Side-chain replacements in an antibody Fv against a Rhodobacterales protein

The target was a polyketide cyclase / dehydrase and lipid transport protein from Rhodobacterales, or possibly one domain of it.

Target sequence: MQFTGREDIEAPIERVFEEIADFQGFERSALRRGADVRRTDKLKVPGVGMSWHAVFKLRGKQRKVDVSVVDYDPPNGIKLGLMSSSIEGQMIAELVALSRGRTRMTVTLVLQPRTLAARLMMQSLRLARNNLTKRFKVRLAEYAAEIEDRYTRSA

Starting heavy (HC) and light (LC) chains, each numbered sequentially: VH: EVQLVQSGAEVKKPGSSVKVSCKASGGSFRYYTISWVRQAPGQGLEWMGGIFPGDGTPNYAQKFQGRVTITADESTSTAYMELSSLRSEDTAVYYCARRGSGPSRRIIWGQGTLVTVSS VL: NFMLTQPHSVSESPGKTVTISCTRSSGSDEAPSIYWYQQRPGSAPTTVIYRDTYRPSGVPDRFSGSIDSSSNSASLTISGLKTEDEADYYCQSRDLARFSVVFGGGTKLTVL

This is the structural model for those sequences.
């Protein structure tokens, strides 16, 4: 199951990369939403091998996921590996400078089931795939707007 | 869709201050800049400043630096613009504006607040 | 620190096409998006074009926006002109270096 969204952001590519690479900001945001997130690596600088363990509630159930940086290519993109007991996947963020003040961000989320139960659940979600894609694109558009608004105030 | 509802019209004396509110509903508040724009009778649109509610940091147009204070209250999803040392040339309709929800990035405007400065 | 210059007024007959220009002054080396607003008397502005060329839902497709980077200008074009299009029109951009928003002076469209 795959979701892709594309957003053009009125900000320089280096600034957009700073936003998507602000892992401490993402940790703080997750904590604000009631998730428990901790680092699971000992790296001192950002890069491949950074990792986290996250525990959160989704639809009334506790969920656990391990996240790792599997590609780190400033200012062009980041790839995250996602691993849980039932699902594995990748989140890929790619950046292209359209001009000095405008950046194209493409985000792809790929999810694959690891268990028979997860496979059956993902097959049952097939009828809702159009709605899930729409929600993914809306959230990506909102995130792109947050980056743009934060930049225009702070640059 | 986000809606912006502003406080009512005010009549003020020269030398006083006015504080206009702008309540946002139907969306996230903390991550979207709210701008304040005024329009004197028969005149064009004039940007006064704005605020990013997430960190409370305002930006002001040079013309209003020192007279305008812009704040945001996340608990009520409300932004405020206060203009001090009012003069008759501050008589205008004051608008708040921000981007709407979703991918369109259109700008949503409040209904406007008439502030009249007269003795 | 730049300005956006618009003609003070334009007029045209119903059914015809009008183009309203918006020219940036010198000093802009960024390419920030241009927005266009329509304002009828006694009303708040409404967005007719965002990010140079896009129409919000509900805006008739006879409204279009364009950019001419060689002349540092933007244009709002209204085809099939209707009497209800009579309004003031403002272009707007951002000055990213100064953390500010810039409006054009506005253009009064008269439909004769």
């Amino acid at each position: 199951m795959q979701f892709t969204g594309r957003e053009d952001i009125e900000a320089p590519i280096e600034r957009v990369f700073e936003e998507i690479a602000d892992f401490q900001g993402f940790e703080r945001s997750a904590l604000r939403r009631g998730a428990d997130v901790r680092r699971t690596d000992k790296l001192k600088v950002p890069g491949v091998g950074m990792s986290w363990h996250a525990v959160f509630k989704l639809r009334g159930k506790q969920r656990k996921v391990d996240v790792s940086v599997v590609d780190y290519d400033p200012p062009n993109g980041i790839k995250l590996g996602l691993m849980s007991s039932s699902i594995e996947g990748q989140m890929i963020a790619e950046l292209v400078a359209l001009s000095r003040g405008r950046t194209r961000m493409t985000v792809t989320l790929v999810l694959q089931p690891r268990t028979l139960a997860a496979r059956l659940m993902m097959q049952s979600l097939r009828l809702a795939r159009n709605n899930l894609t729409k929600r993914f694109k809306v959230r990506l558009a909102e995130y792109a707007a947050e980056i743009e608004d934060r930049y225009t105030r702070s640059a | 869709e986000v809606q912006l509802v502003q406080s009512g019209a005010e009549v003020k004396k020269p030398g006083s201050s006015v504080k206009v509110s702008c309540k946002a509903s139907g969306g996230s508040f903390r991550y979207y800049t709210i701008s304040w724009v005024r329009q004197a009778p028969g005149q064009g649109l004039e940007w006064m400043g704005g605020i990013f509610p997430g960190d409370g940091t305002p930006n002001y147009a040079q013309k209003f630096q020192g007279r305008v204070t812009i704040t945001a209250d996340e608990s009520t999803s409300t932004a405020y613009m206060e203009l001090s040392s009012l003069r008759s040339e501050d008589t205008a309709v004051y608008y708040c504006a921000r981007r709407g929800s979703g991918p369109s990035r259109r700008i949503i405007w409040g209904q406007g607040t008439l502030v009249t400065v007269s003795s | 620190n730049f300005m956006l210059t618009q003609p003070h007024s334009v007029s045209e007959s119903p059914g015809k096409t009008v183009t309203i220009s918006c020219t940036r002054s010198s000093g802009s080396d960024e390419a920030p998006s241009i927005y266009w607003y329509q304002q009828r008397p006694g009303s708040a502005p409404t967005t007719v074009i965002y990010r140079d060329t896009y129409r919000p839902s509900g805006v008739p497709d006879r409204f279009s926006g364009s950019i001419d980077s060689s002349s540092n200008s933007a244009s709002l074009t209204i085809s099939g002109l209707k009497t209800e299009d009579e309004a003031d029109y403002y272009c707007q951009s951002r000055d990213l270096a100064r953390f500010s928003v810039v409006f054009g002076g506005g253009t009064k469209l008269t439909v004769l």

Every structure and outcome described here was computed, and none rests on a measurement of binding.

The first mutant, HC Tyr32Ser, ranked far better than the starting design. The tyrosine in CDR-H1 had rested against target helix residues Ala145 and Glu146, whereas serine only grazed target Asp149. Some contacts elsewhere were lost, but HC Thr33 now met target Arg153 and Ser154, and HC Ser35 hydrogen-bonded to the backbone of target Ala155. The benefit may therefore have come from a closer fit to the target's C-terminal tail. This mutant became the best design so far.

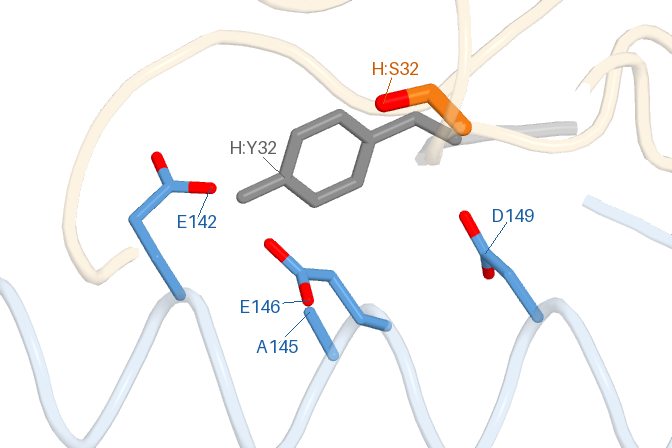
HC Tyr32Ser near target Glu142, Ala145, Glu146 and Asp149, with the old side chain gray, the new one orange and target residues blue. Throughout, dashed lines are the polar contacts of just the one model drawn; some don't hold up in repeat predictions, and the text doesn't count them.

For HC Gly50Ala + HC Arg105Lys + LC Asp29Lys, the predicted effect was negative. The CDR-H3 arginine had formed salt bridges with target Glu7 and Glu148. Lysine, whose charged group is smaller, kept only the first, although it added a hydrogen bond to the backbone of target Ala141. The other two positions had little direct contact, and no single replacement could be blamed.

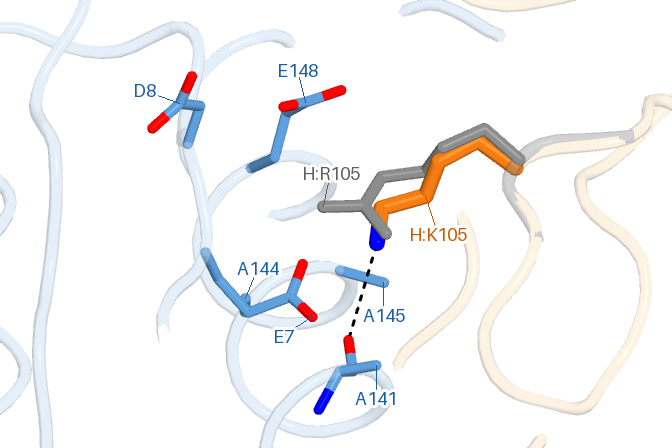
HC Arg105Lys among target Glu7, Ala141, Ala145 and Glu148.

HC Ile51Trp was a much poorer predicted binder. The CDR-H2 isoleucine had only brushed target Arg153, and tryptophan found no lasting contact. Yet HC Thr33 lost its packing and a hydrogen bond with target Asp149, and HC Trp47 parted from target Ser154, suggesting that the bulky ring displaced its neighbors.

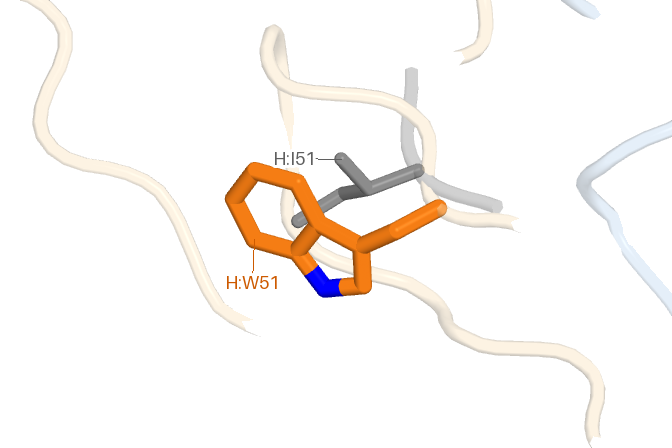
HC Ile51Trp, with no target residue near enough to be drawn.

With HC Ser32Lys + HC Asp55Tyr + LC Ala31Tyr, predicted affinity was much lower. HC Asp55 in CDR-H2 had paired with target Arg153, a salt bridge that neutral tyrosine could not make. The backbone hydrogen bond from LC position 31 to target Arg102 also disappeared, while the lysine made only glancing contacts. Either polar loss could have contributed.

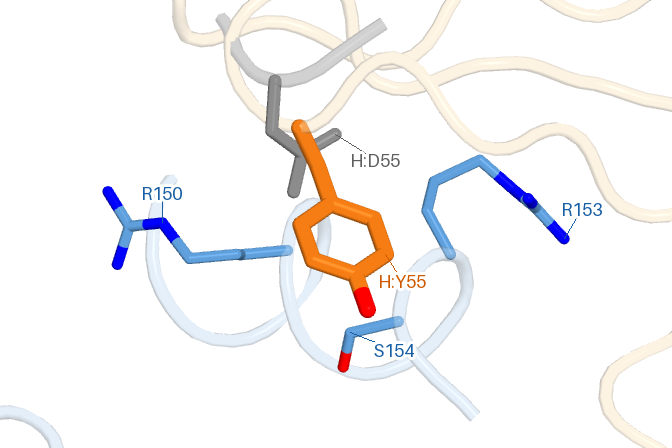
HC Asp55Tyr beside target Arg150, Arg153 and Ser154.

HC Phe52Leu + LC Asp29Pro + LC Leu96Phe ranked worse than the best design so far. The CDR-H2 leucine still lay against target Asp149 and Arg150 and also reached Arg153, while the CDR-L3 phenylalanine settled against target Glu10, Tyr151 and Thr152. Proline had no stable contact. HC Thr33, however, lost contacts with target Asp149 and Arg153, which may have outweighed the added packing.

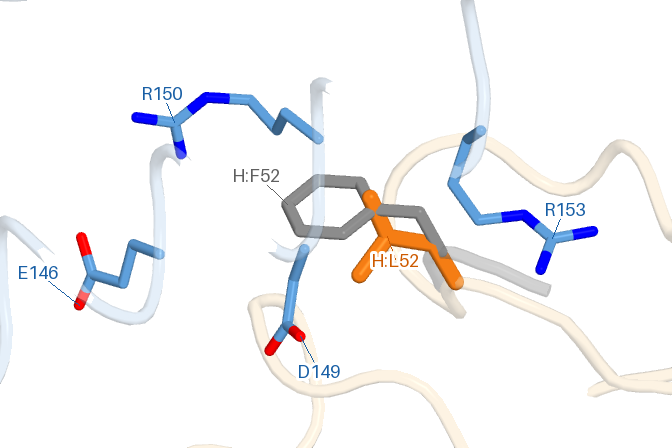
HC Phe52Leu near target Glu146, Asp149, Arg150 and Arg153.

The mutant HC Ile51Phe + HC Asn59Thr + LC Asp29Met was expected to be a weaker binder. The CDR-H2 asparagine had hydrogen-bonded to the backbone of target Thr152 and leaned on target Arg153. The shorter threonine lost that bond and most of the packing, while phenylalanine and methionine added no contact. Lost reach was a plausible cause, although it was not tested alone.

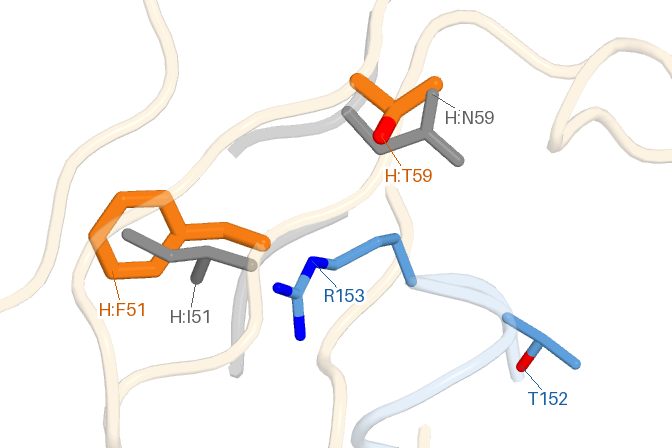
HC Asn59Thr and HC Ile51Phe with target Thr152 and Arg153.

HC Pro103Ser left predicted affinity about the same. Both side chains at this CDR-H3 position only skimmed Val138 and Ala141 on the target helix, so there was apparently little to gain or lose. Proline was retained.

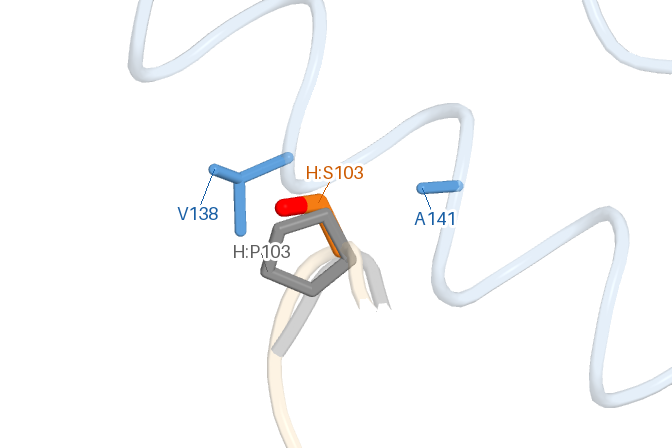
HC Pro103Ser next to target Val138 and Ala141.

The predicted effect of HC Ser32Asn + HC Thr33Tyr + HC Arg99His was strongly negative. The Fv could not be placed reliably on the target, leaving only the old contacts as a guide. HC Thr33 had fitted against target Asp149, Arg153 and Ser154, and HC Arg99 had formed salt bridges with target Glu142 and Asp149. Tyrosine may have crowded the first site, and a short, mostly neutral histidine would be ill suited to the second.

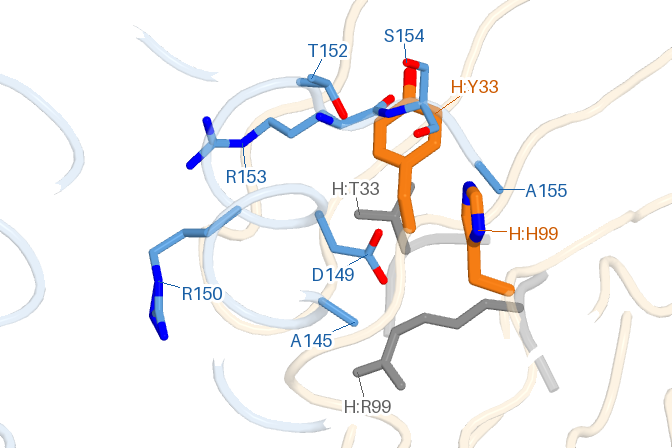
HC Thr33Tyr and HC Arg99His laid onto the earlier design's pose, near target Asp149, Arg153 and Ser154.

HC Tyr31Asn + HC Ser32Pro + LC Arg51Met ranked far worse, and its binding geometry was uncertain. The tyrosine had hydrogen-bonded to target Arg32 and covered target Glu146. The CDR-L2 arginine had bonded to the backbone of target Asp8 and paired with target Glu148, roles that methionine could not fill, though it removed a like charge near target Arg102. Proline might also have distorted CDR-H1.

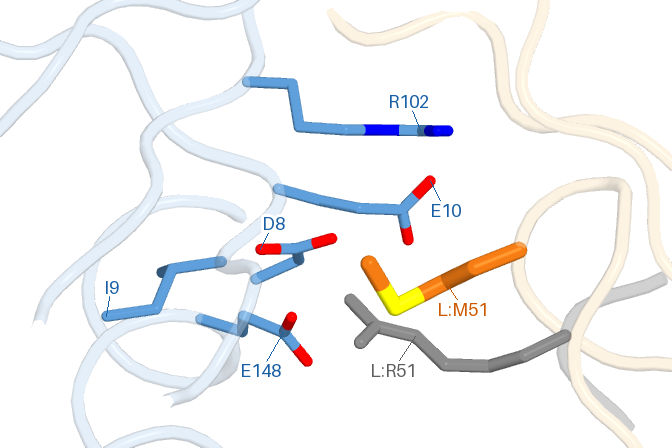
LC Arg51Met among target Asp8, Glu10, Arg102 and Glu148.

HC Thr33Ala + HC Thr57Lys + LC Glu30Asp was a better predicted binder. Alanine gave up threonine's side-chain hydrogen bond but kept its packing and its backbone bond to target Asp149. Lysine preserved the contacts with target Arg153, and aspartate traded a salt bridge with target Arg100 for a hydrogen bond to the backbone of target Gly101. A new bond between the backbones of HC Ile51 and target Arg153 suggested a more closely seated tail. The credit could not be divided, and all three replacements were carried forward.

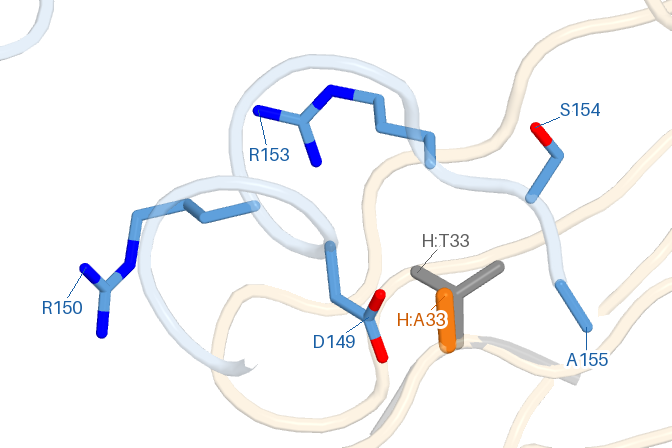
HC Thr33Ala beside target Asp149, Arg153 and Ser154.

Against this new best design, HC Arg99Tyr had lower predicted affinity. The CDR-H3 arginine had touched target Ala145 and formed a salt bridge with target Asp149. Tyrosine lay against target Asp149 and Ala155 but carried no charge, so this acidic stretch of helix seemed to prefer a positive partner to an aromatic one.

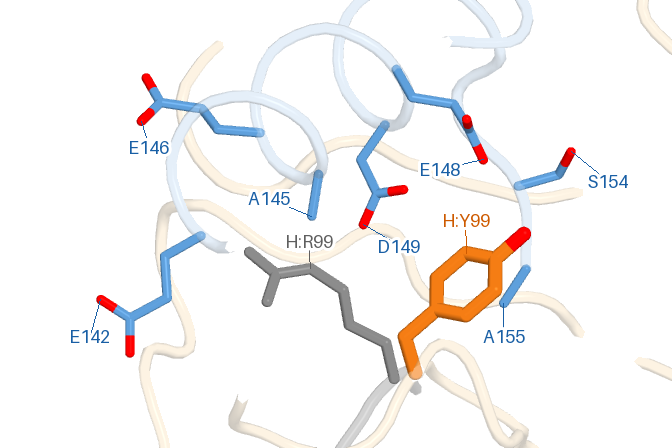
HC Arg99Tyr near target Ala145, Asp149 and Ala155.

HC Gly50Asp + HC Arg98Val + LC Leu96Thr was expected to be a much weaker binder, and no dependable model of its complex emerged. All three original residues had made only marginal contact, so their contacts did not explain the result. Crowding at HC position 50 or an altered CDR-H3 shape remained possible.

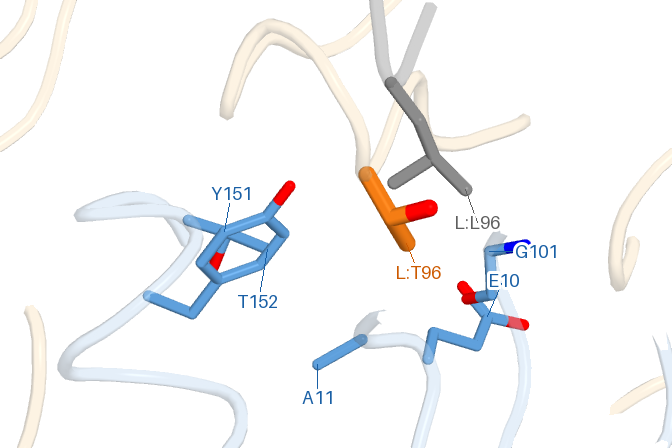
LC Leu96Thr laid onto the earlier design's pose, near target Glu10, Gly101 and Thr152.

The combination HC Ser35Thr + HC Gly50Phe + HC Gly102Lys ranked far worse, with no trustworthy placement on the target. HC Ser35 had hydrogen-bonded to the backbone of target Ala155, and the backbone of HC Gly102 to target Glu142. Glycine fits tight spaces and permits unusual backbone angles, so two large substitutes may have obstructed the fit.

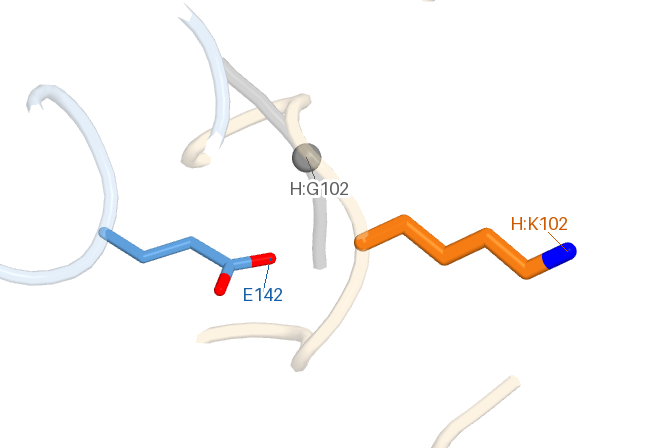
HC Gly102Lys beside target Glu142.

The predicted effect of HC Ser32Tyr, a return to the starting residue, was roughly neutral, and serine stayed. Like serine, tyrosine now only grazed target Asp149, without regaining its original packing on the helix. The large effect in the first mutant therefore seemed to depend on context, rather than on a general need for a small residue here.

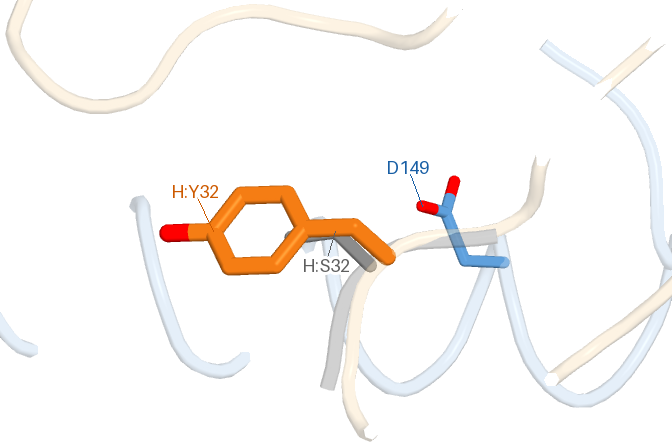
HC Ser32Tyr next to target Asp149.

For HC Ser32Tyr + HC Pro103Ser + LC Pro32Gly, predicted affinity was higher, and the set was kept. HC Ser103 now rested on target Val138, while the tyrosine and glycine made only faint contact. New packing joined HC Arg99 to target Asp149, LC Arg94 to target Glu148 and LC Leu96 to target Glu10, although HC Tyr31 lost its bond to target Arg32. Each HC replacement had been neutral alone, the serine in an earlier background. That pointed to a more flexible CDR-L1 or a joint effect, but LC Pro32Gly was never isolated.

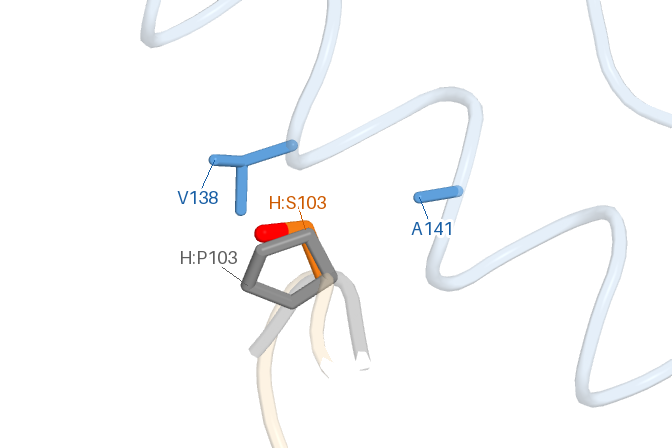
HC Pro103Ser with target Val138 and Ala141.

HC Gly50Leu + HC Gly102Lys + LC Asp29Asn was a far poorer predicted binder, and its position on the target was unresolved. LC Asp29 had held target Ser99 through packing and a backbone hydrogen bond. HC Gly50 had lain near target Arg153, and HC Gly102 near target Val138 and Glu142. Added bulk at the glycines was again a plausible but unproven cause.

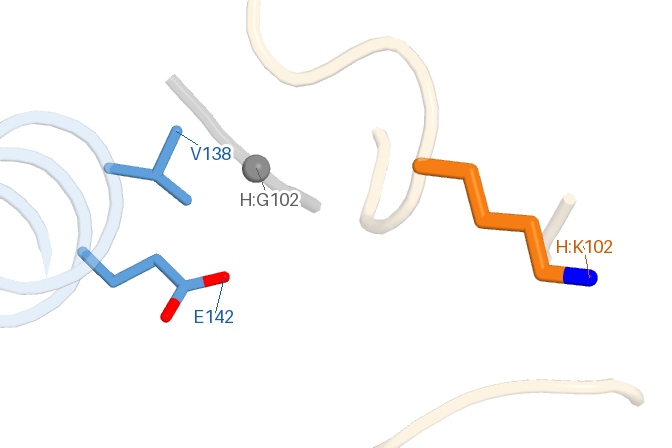
HC Gly102Lys laid onto the earlier design's pose, near target Val138 and Glu142.

The best design overall ranked far better than the start. With HC position 32 back to tyrosine, it differed by HC Thr33Ala + HC Thr57Lys + HC Pro103Ser + LC Glu30Asp + LC Pro32Gly.

Final sequences: VH: EVQLVQSGAEVKKPGSSVKVSCKASGGSFRYYAISWVRQAPGQGLEWMGGIFPGDGKPNYAQKFQGRVTITADESTSTAYMELSSLRSEDTAVYYCARRGSGSSRRIIWGQGTLVTVSS VL: NFMLTQPHSVSESPGKTVTISCTRSSGSDDAGSIYWYQQRPGSAPTTVIYRDTYRPSGVPDRFSGSIDSSSNSASLTISGLKTEDEADYYCQSRDLARFSVVFGGGTKLTVL

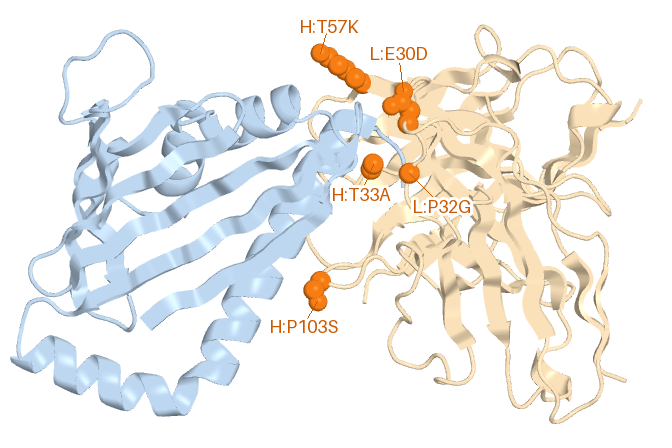
The whole final complex, with the target pale blue, the binder pale orange and side chains that differ from the start as orange spheres.

The predictions favored a binder that held both the target's last helix and its tail. Target Asp149 was best served by a small residue at HC 33, phenylalanine at HC 52 and arginine at HC 99. Around target Thr152 to Ala155, the favored partners were aspartate at HC 55 for a salt bridge, serine at HC 35 and asparagine at HC 59 for hydrogen bonds, and the backbone at HC 51 and HC 57. Arginines at HC 105 and LC 94 complemented target Glu7, Glu10 and Glu148.

The clearest things to avoid, each tested alone, were tryptophan at HC 51 and tyrosine in place of the charge at HC 99. Less directly, the predictions argued against replacing HC Gly50 or HC Gly102, and against adding packing at the expense of polar contacts with the helix and tail.